Designing a minibinder against a MarR-type protein from Amycolatopsis

The target is an HTH marR-type domain-containing protein from Amycolatopsis, or possibly one domain of it: MSTFDELIALLLAVADHTSSRMERTLVELSLTAPLAQALYAIDPEQPPPAMKTLAERLRCDRSSVTFLADRLAERGLAQRVPGHRDRRSKALQLTPEGERVRTAMLYAVAEASPLAKLSEADQETLRLLLRRALAAAE

The starting design is a 64-residue minibinder: NEKKEKILTAKYYFNKYIIFVLFAKRLKKKNGKSEESKEYVKLLLKMAKRSFKKYEKAVDKIAQ

Backbone model:
């Protein structure tokens, strides 16, 4: 089996192991998988993403992103704000409750994921390699 | 609406199922006799089965 084929299988397995372990936490937080993905895609330490950017991150169409944004807003987890670069376009910002729920999801990931068993040095190496791969794909 | 979120949930699990099946088929075709490859194929098909069950559950909720 080629190194590339094995790498893809391993990445798929790590991601599935993490998401499967997350299922209990999502039920406790009353989140569906798509809503959780939308919530995670909004990093509160970065400028709020425009709706176009969020659609790209979620690999879904604009109507689906609009629906998920509305659902997050109905839950009090996010709100639309003027865009950072283009104030006529809307961006999606987490509320304080959205930040708390997102943090609860992230702690559950840390407990659930095989990646948490890696040393900090190995995690940093993997992070850099994955960032490099994703940058080339854009 | 409530129905659209259930549809998105079903799509999420169906897409995972498809990815796992397609990659399992790729490994089986390219490396089918390798013991290492057989173990990865088994793992991917187990992941696919789990995702398909969640897809079915999500589809049942759309009908309600």
């Amino acid at each position: 089996m080629s190194t590339f084929d094995e790498l893809i299988a391993l990445l798929l397995a790590v991601a599935d192991h993490t998401s499967s372990r997350m299922e209990r936490t999502l039920v406790e937080l009353s989140l569906t998988a798509p809503l959780a993905q939308a919530l995670y895609a909004i990093d509160p330490e970065q400028p709020p993403p425009a709706m176009k950017t969020l659609a790209e991150r979620l690999r879904c169409d604009r109507s689906s992103v609009t629906f998920l944004a509305d659902r997050l807003a109905e839950r009090g987890l996010a709100q639309r704000v003027p865009g950072h670069r283009d104030r006529r376009s809307k961006a999606l910002q987490l509320t304080p409750e959205g930040e708390r729920v997102r943090t609860a999801m992230l702690y559950a990931v840390a407990e659930a994921s095989p990646l948490a068993k890696l040393s900090e040095a190995d995690q940093e190496t993997l992070r850099l390699l994955l960032r490099r791969a994703l940058a080339a794909a854009e | 609406n409530e129905k659209k979120e259930k549809i998105l949930t079903a799509k999420y699990y169906f897409n995972k199922y498809i990815i796992f099946v397609l990659f399992a088929k790729r490994l089986k075709k390219k490396n089918g006799k390798s013991e290492e490859s057989k173990e990865y194929v088994k793992l991917l098909l187990k992941m696919a089965k789990r995702s398909f069950k969640k897809y079915e559950k999500a589809v049942d909720k759309i009908a309600q």

The site has two main parts. Near the target's N terminus, nonpolar M1, I8, A9, L10, L12 and A13 lie among acidic D5, E6, D16 and E23, and both binder helices rest on this stretch. The beginning of binder helix 1 meets a second patch, where target P34, F67 and L68 are bordered by polar T32, S63, S64 and R71.

All structures and outcomes here are computed predictions, with no measured affinities behind them. Mutations are always in the binder. Each mutant is made from, and compared with, the best design so far, called the reference, which at first is the starting design.

1. What does N31->D + M47->F do? The predicted effect is strongly negative. In the reference, binder N31 in helix 1 touches target M1, and M47 in helix 2 lies against target L12, A13 and D16. The mutant cannot be placed reliably on the target. An added acid may be unwelcome on this acidic stretch, or a rigid ring may not fit where flexible methionine does.

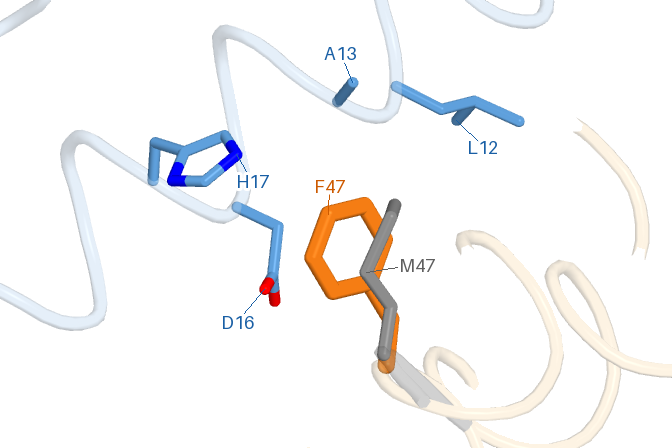
Binder M47->F beside target L12, A13, D16 and H17, with the old side chain gray, the new one orange and target residues blue. Here and below, any dashes link polar atoms that lie close in one sampled model; only those that persist from model to model count as bonds in the text.

2. How does E5->Q + Y13->Q + Y40->E fare? It is a much poorer predicted binder, with no dependable model of the complex. Binder E5 normally forms a salt bridge with target R71, and Y13 hydrogen-bonds to target E23. Binder Y40 covers target M1, E6, A9 and L10 and hydrogen-bonds to that E6. Glutamate there would replace a broad ring with a charge beside another acid, though any of the mutations could contribute.

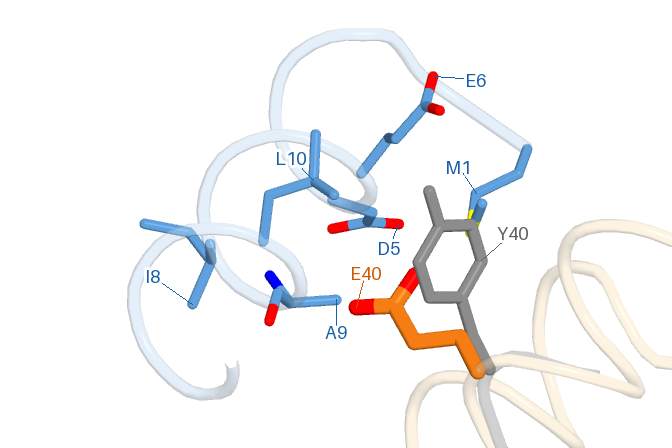
Binder Y40->E, laid onto the reference pose, near target M1, E6, A9 and L10.

3. What follows from I19->E + K30->F + S37->D? Predicted binding is far poorer, and the binder's position becomes uncertain. In the reference, binder I19 rests on target L12, K30 pairs with target D5, and S37 grazes target M1. The mutations add two acids and remove a base, which plausibly sets up repulsion from the acidic target helix.

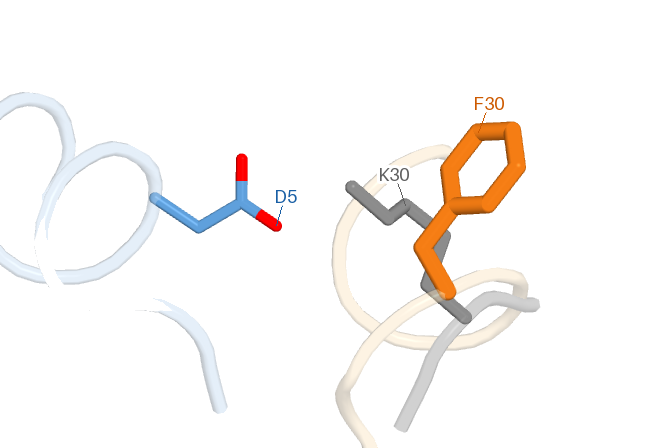
Binder K30->F, overlaid on the reference pose, beside target D5.

4. Does F23->V + L27->I, a pair of nonpolar swaps in helix 1, make a difference? The predicted effect is about neutral, and the reference stays. Binder F23 spans target D5, I8, A9 and L12, of which valine keeps I8 and L12. Isoleucine at 27 keeps target M1 but leaves target D5, against which binder R26 now settles. A smaller hydrophobic footprint seems sufficient here.

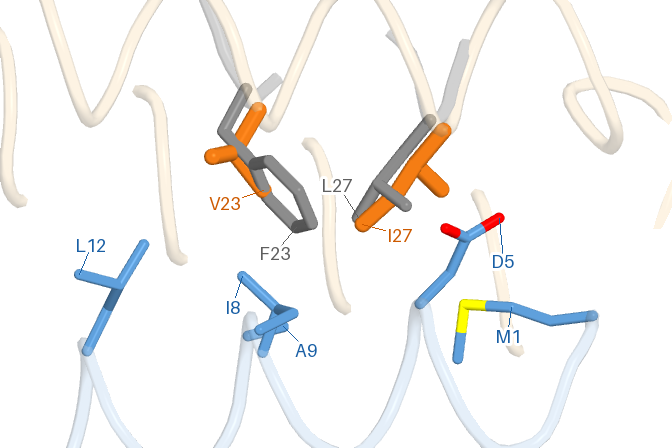
Binder F23->V + L27->I with target M1, D5, I8, A9 and L12.

5. What about E5->Q + L27->K? This mutant is a far poorer predicted binder, without a credible docked arrangement. Glutamine can still hydrogen-bond, but it cannot reproduce the salt bridge from binder E5 to target R71. Lysine puts a charge where binder L27 leans on target M1 and D5. It might pair with that aspartate, but any such benefit is evidently outweighed.

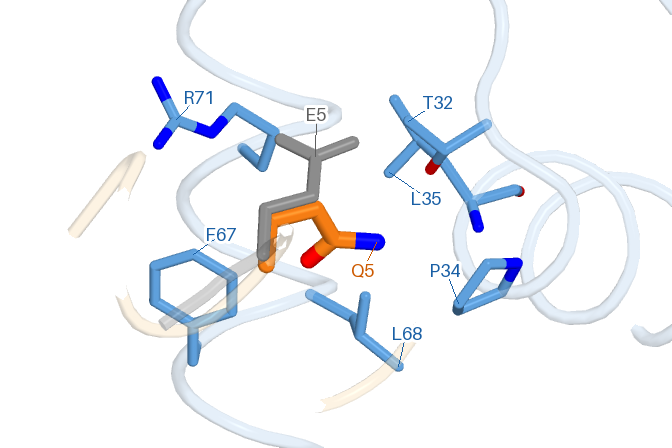
Binder E5->Q, superimposed on the reference pose, near target T32, F67 and R71.

6. Where does K4->E + F23->T + Y40->M lead? Its predicted effect is strongly negative. Binder position 4 still touches target F67 but loses its hydrogen bond to the backbone of target S63. Threonine at 23 reaches only target A9 and L12. Methionine at 40 holds target A9 and L10 while giving up M1 and E6. Binder E36 also leaves target M1, and M47 leaves target L12, so the cost may be spread across the interface.

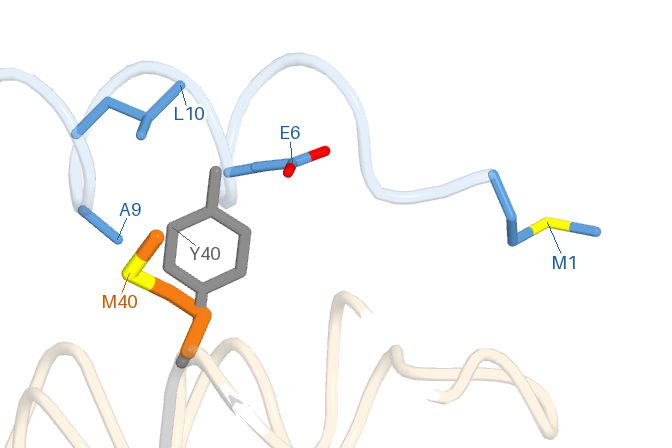
Binder Y40->M facing target M1, E6, A9 and L10.

7. How does Y40->E + K54->R compare with the reference? It is a much poorer predicted binder and has no reliable placement. Binder K54 in helix 2 lies against target E23, and arginine preserves its charge. Suspicion therefore falls on trading the Y40 ring for an acid beside target E6, although that mutation is not tested alone.

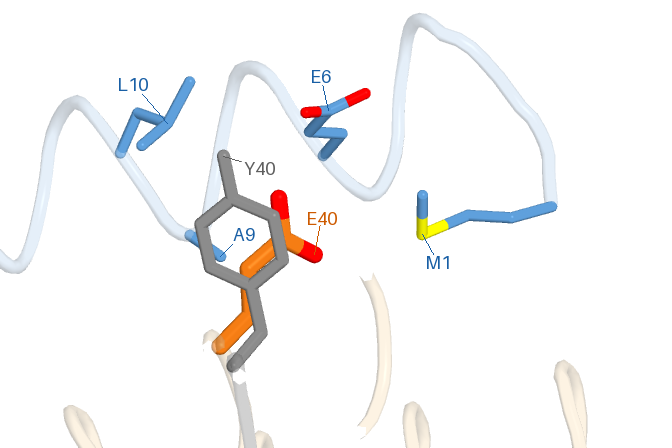
Binder Y40->E among target M1, E6, A9 and L10.

8. What happens with L27->I + Y40->L? The predicted effect is negative. Leucine at 40 touches target M1 and E6 but loses A9, L10 and the hydrogen bond. Isoleucine at 27 only brushes target M1 and A9, and binder E36 parts from target M1 and E6. Since L27->I is tolerated in mutant 4, the likelier cause is that leucine lacks tyrosine's reach and hydroxyl.

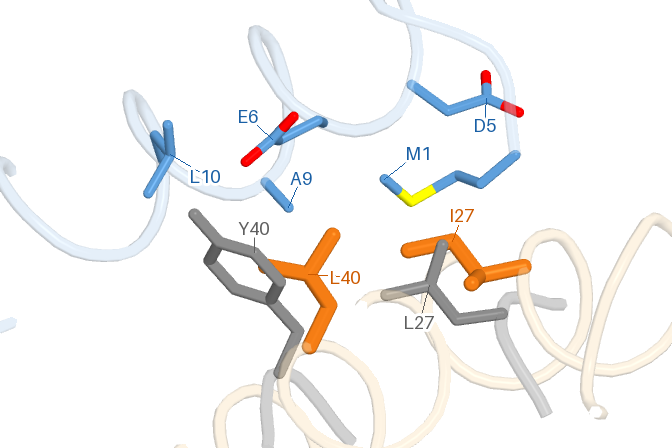
Binder L27->I + Y40->L alongside target M1, D5, E6, A9 and L10.

9. And E5->L + Y40->M? The result is a far poorer predicted binder whose bound position is unresolved. Leucine could in principle lie against target F67, as binder E5 does, but it can neither hydrogen-bond to target T32 nor pair with target R71. Methionine at 40 lacks the hydroxyl that meets target E6. Both parts of the site presumably lose a polar anchor.

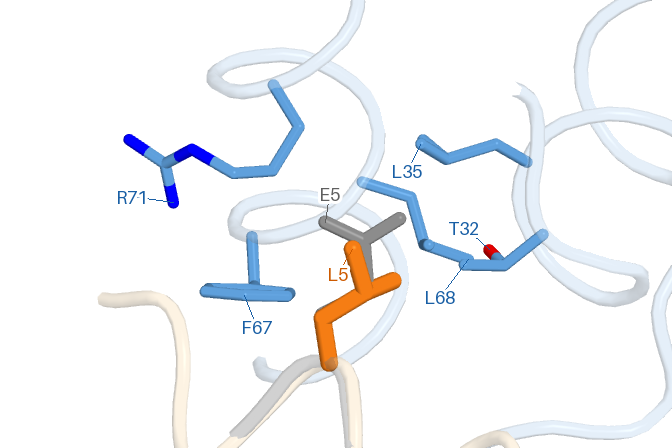
Binder E5->L near target T32, F67, L68 and R71.

10. What is the effect of K4->Y + Y40->D? It is predicted to be strongly negative, and no trustworthy complex emerges. Tyrosine at 4 removes the lysine amine that can bond to the backbone of target S63. Aspartate at 40 is probably too short to cover target A9 and L10, and it would bring a like charge toward target E6.

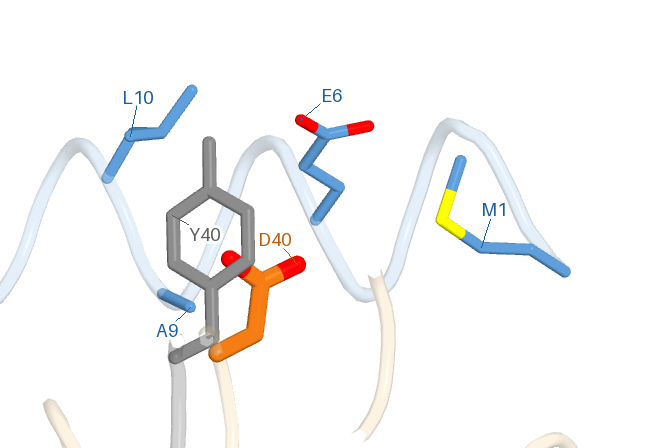
Binder Y40->D opposite target M1, E6, A9 and L10.

11. How does the design respond to Y13->Q + F23->I + L27->V? It becomes a much poorer predicted binder, with no settled orientation. The swaps at 23 and 27, over the target's N-terminal stretch, resemble those tolerated in mutant 4. That may implicate binder Y13 and its hydrogen bond to target E23, but the branched side chains differ in size and could also fit less well.

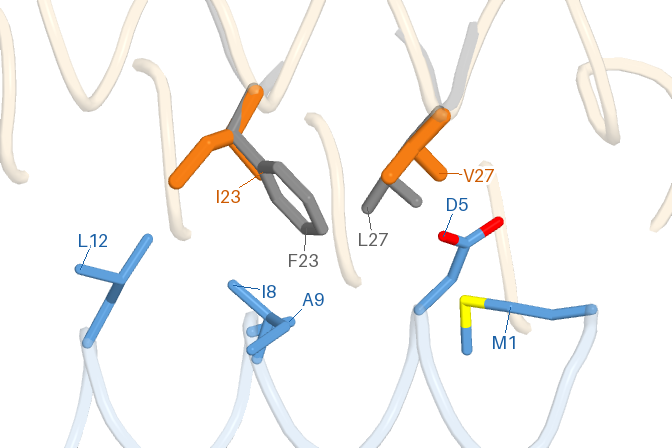
Binder F23->I + L27->V, laid onto the reference pose, with target M1, D5, I8, A9 and L12.

12. What comes of K4->N + L8->I + Y13->M? The predicted effect is large and negative, leaving the new contacts unknown. Binder L8 nestles among target P34, F67 and L68, where isoleucine's earlier branching may fit badly. Shorter asparagine may fail to reach target S63, and methionine cannot replace tyrosine's hydrogen bond to target E23.

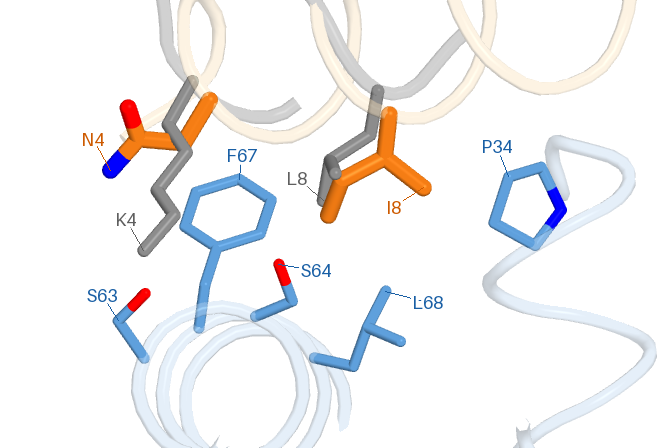
Binder K4->N + L8->I beside target P34, S63, S64, F67 and L68.

13. How does N1->S + F20->Y turn out? It is a better predicted binder and becomes the reference, carrying both mutations forward. In helix 1, tyrosine at 20 retains phenylalanine's contacts with target L12 and D16 and adds a hydrogen bond to that aspartate. Serine at the binder's tip only skims target F67 and R71, much as asparagine skims F67. The added hydroxyl is the likelier source of the gain, though the two mutations are not separated.

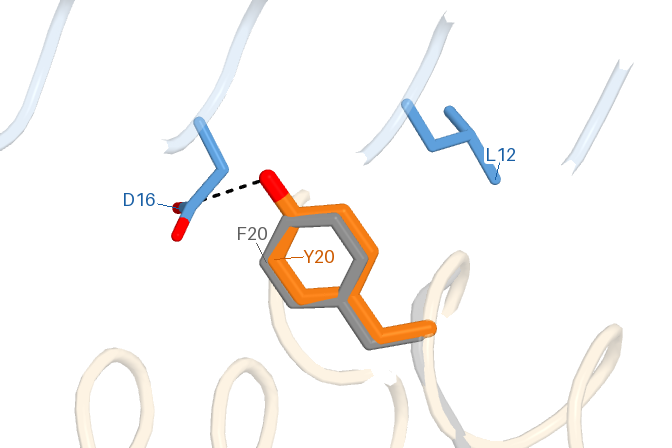
Binder F20->Y with target L12 and D16.

14. What does S37->P + R50->Y bring? The predicted effect is strongly negative, and the complex cannot be modelled with confidence. Binder S37 has little contact with target M1, but proline could distort helix 2 close to Y40. Binder R50 forms a salt bridge with target D16 and a hydrogen bond with target S20, and neutral tyrosine cannot supply that charge pairing.

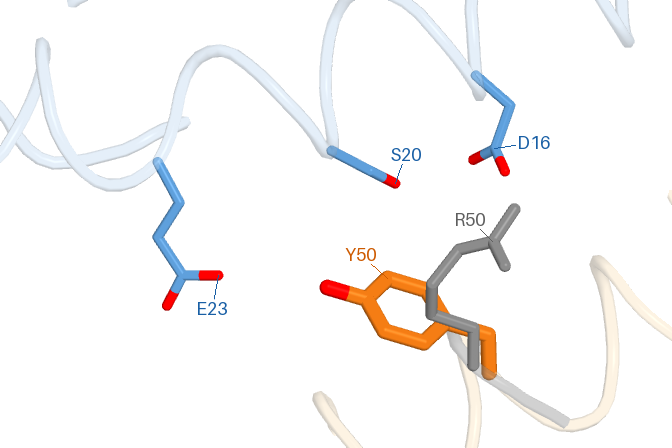
Binder R50->Y near target D16, S20 and E23.

15. What about K4->R + F14->Y + K30->N? The predicted effect is positive, and all three mutations pass into the new reference. Beforehand, binder K4 only rests on target F67. Arginine keeps that contact and hydrogen-bonds to target S63 and S64, as suits its broad, donor-rich end. Position 14 has no consistent target contact either way, while asparagine at 30 gives up the salt bridge to target D5. Arginine offers the most visible explanation, but its share is not isolated.

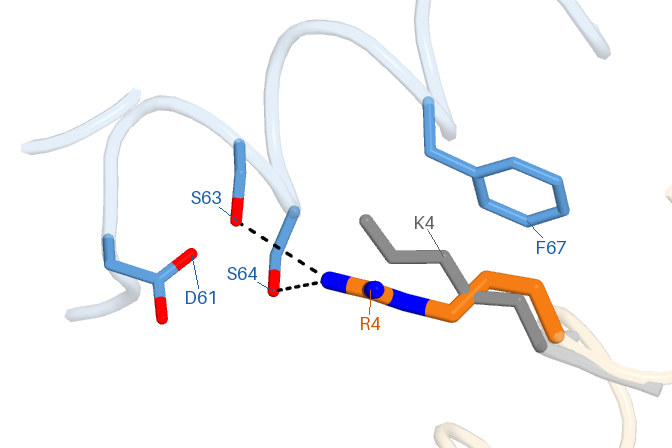
Binder K4->R beside target D61, S63, S64 and F67.

16. How does E5->D + F23->E + N31->R fare? It is a much poorer predicted binder. The shorter acid at binder position 5 keeps the salt bridge to target R71 but loses target T32. Glutamate at 23 puts a charge against nonpolar target I8 and L12. Arginine at 31 gains salt bridges to target D5 and E6, yet asparagine's hydrogen bonds to target S2 and D5 go, and binder Y40 loses target M1 and its bond to E6. The new charge pairs apparently cannot repay these costs.

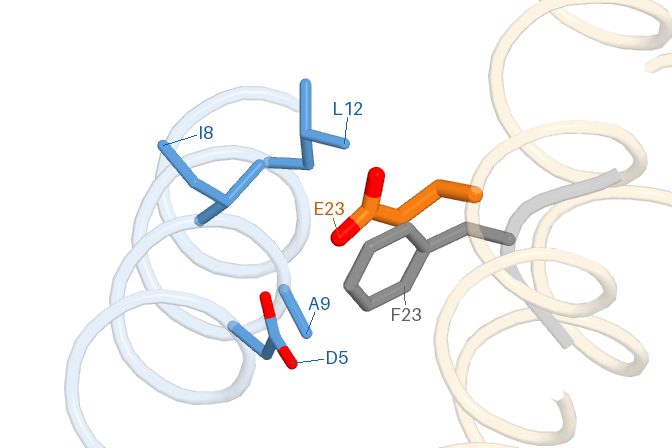
Binder F23->E facing target D5, I8, A9 and L12.

17. What happens with R4->F + F23->V + L27->I? Predicted binding is about unchanged, so the reference stays. Phenylalanine at 4 lies against target S64 and F67 without arginine's hydrogen bonds, and ring packing may compensate. Valine at 23 again holds target I8 and L12, while position 27 shifts from target D5 to M1. Binder R26 gains a contact with the target's own F4.

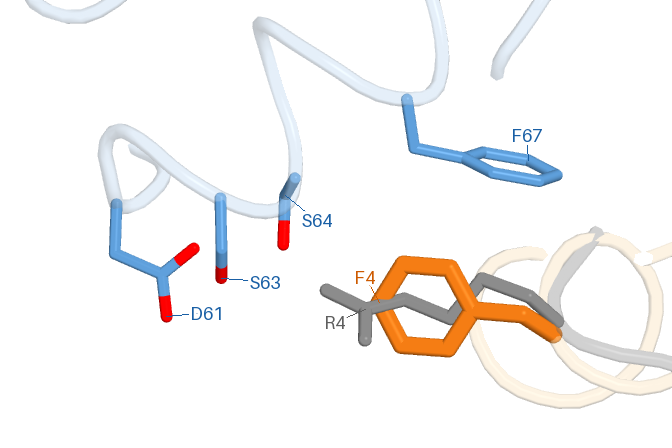
Binder R4->F among target D61, S63, S64 and F67.

18. Where does N31->S + S37->G lead? The predicted effect is roughly neutral, and neither mutation is kept. Serine at 31 still touches target M1 but drops the hydrogen bonds to the target's S2 backbone and D5. Binder N30 picks up a bond to that aspartate, perhaps offsetting the loss, while R50 slips off target S20. Position 37 remains at the fringe of target M1.

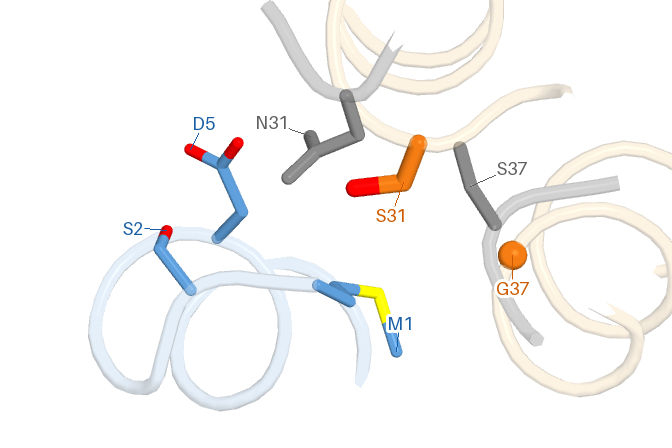
Binder N31->S + S37->G near target M1, S2 and D5.

19. What does Y13->W + L43->I + M47->H do? It gives a far poorer predicted binder that cannot be positioned reliably. In the reference, binder Y13 only grazes target E23 and A33, and L43 only grazes target A13, so their contacts explain little. Binder M47 sits on target L12, A13 and D16, where a polar, rigid histidine may be a poor substitute.

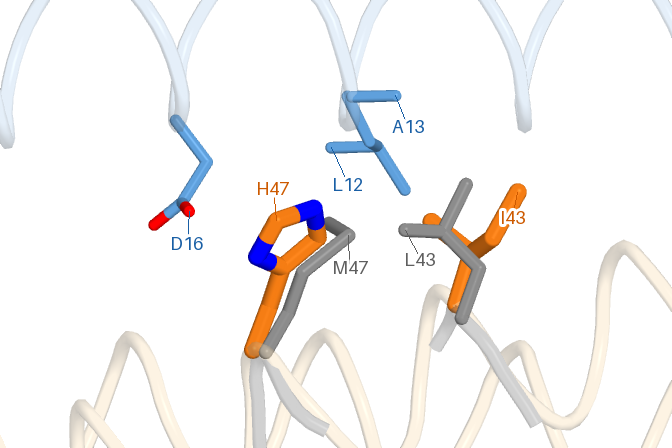
Binder L43->I + M47->H with target L12, A13 and D16.

The best design overall is mutant 15, which carries N1->S + K4->R + F14->Y + F20->Y + K30->N. It is a far better predicted binder than the start, and its interface is modelled with confidence.

Its sequence is: SEKREKILTAKYYYNKYIIYVLFAKRLKKNNGKSEESKEYVKLLLKMAKRSFKKYEKAVDKIAQ

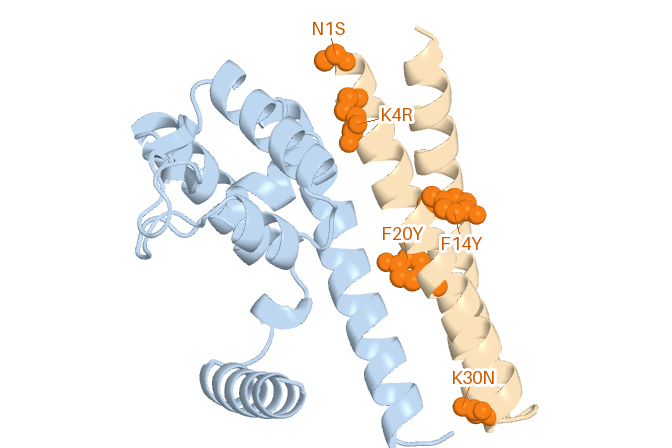
The whole final complex, with the target pale blue, the binder pale orange and side chains that differ from the start as orange spheres.

Along the target's N-terminal helix, the predictions favor nonpolar packing combined with hydrogen bonds to the neighboring acids. Tyrosine does both at binder position 20, over target L12 and D16, and at 40, over target M1, E6, A9 and L10. Every mutant that replaces Y40 is a poorer predicted binder, although each has other mutations too. Binder I19, M47 and a hydrophobic residue at 23, either phenylalanine or valine, surround target L12. Basic K16, R26, R50 and K54 on the binder complement target D5, D16 and E23.

At the patch around target F67, the favored binder has leucine at 8 and glutamate at 5, which reaches both target T32 and R71. Position 4 appears to suit arginine for hydrogen bonding or phenylalanine for packing.

Because the mutations come in groups, the warnings are inferences. The predictions argue against acids at binder positions 19, 23 and 40, smaller side chains at 40, rings at 47, proline at 37, and removal of the charges at 5 and 50.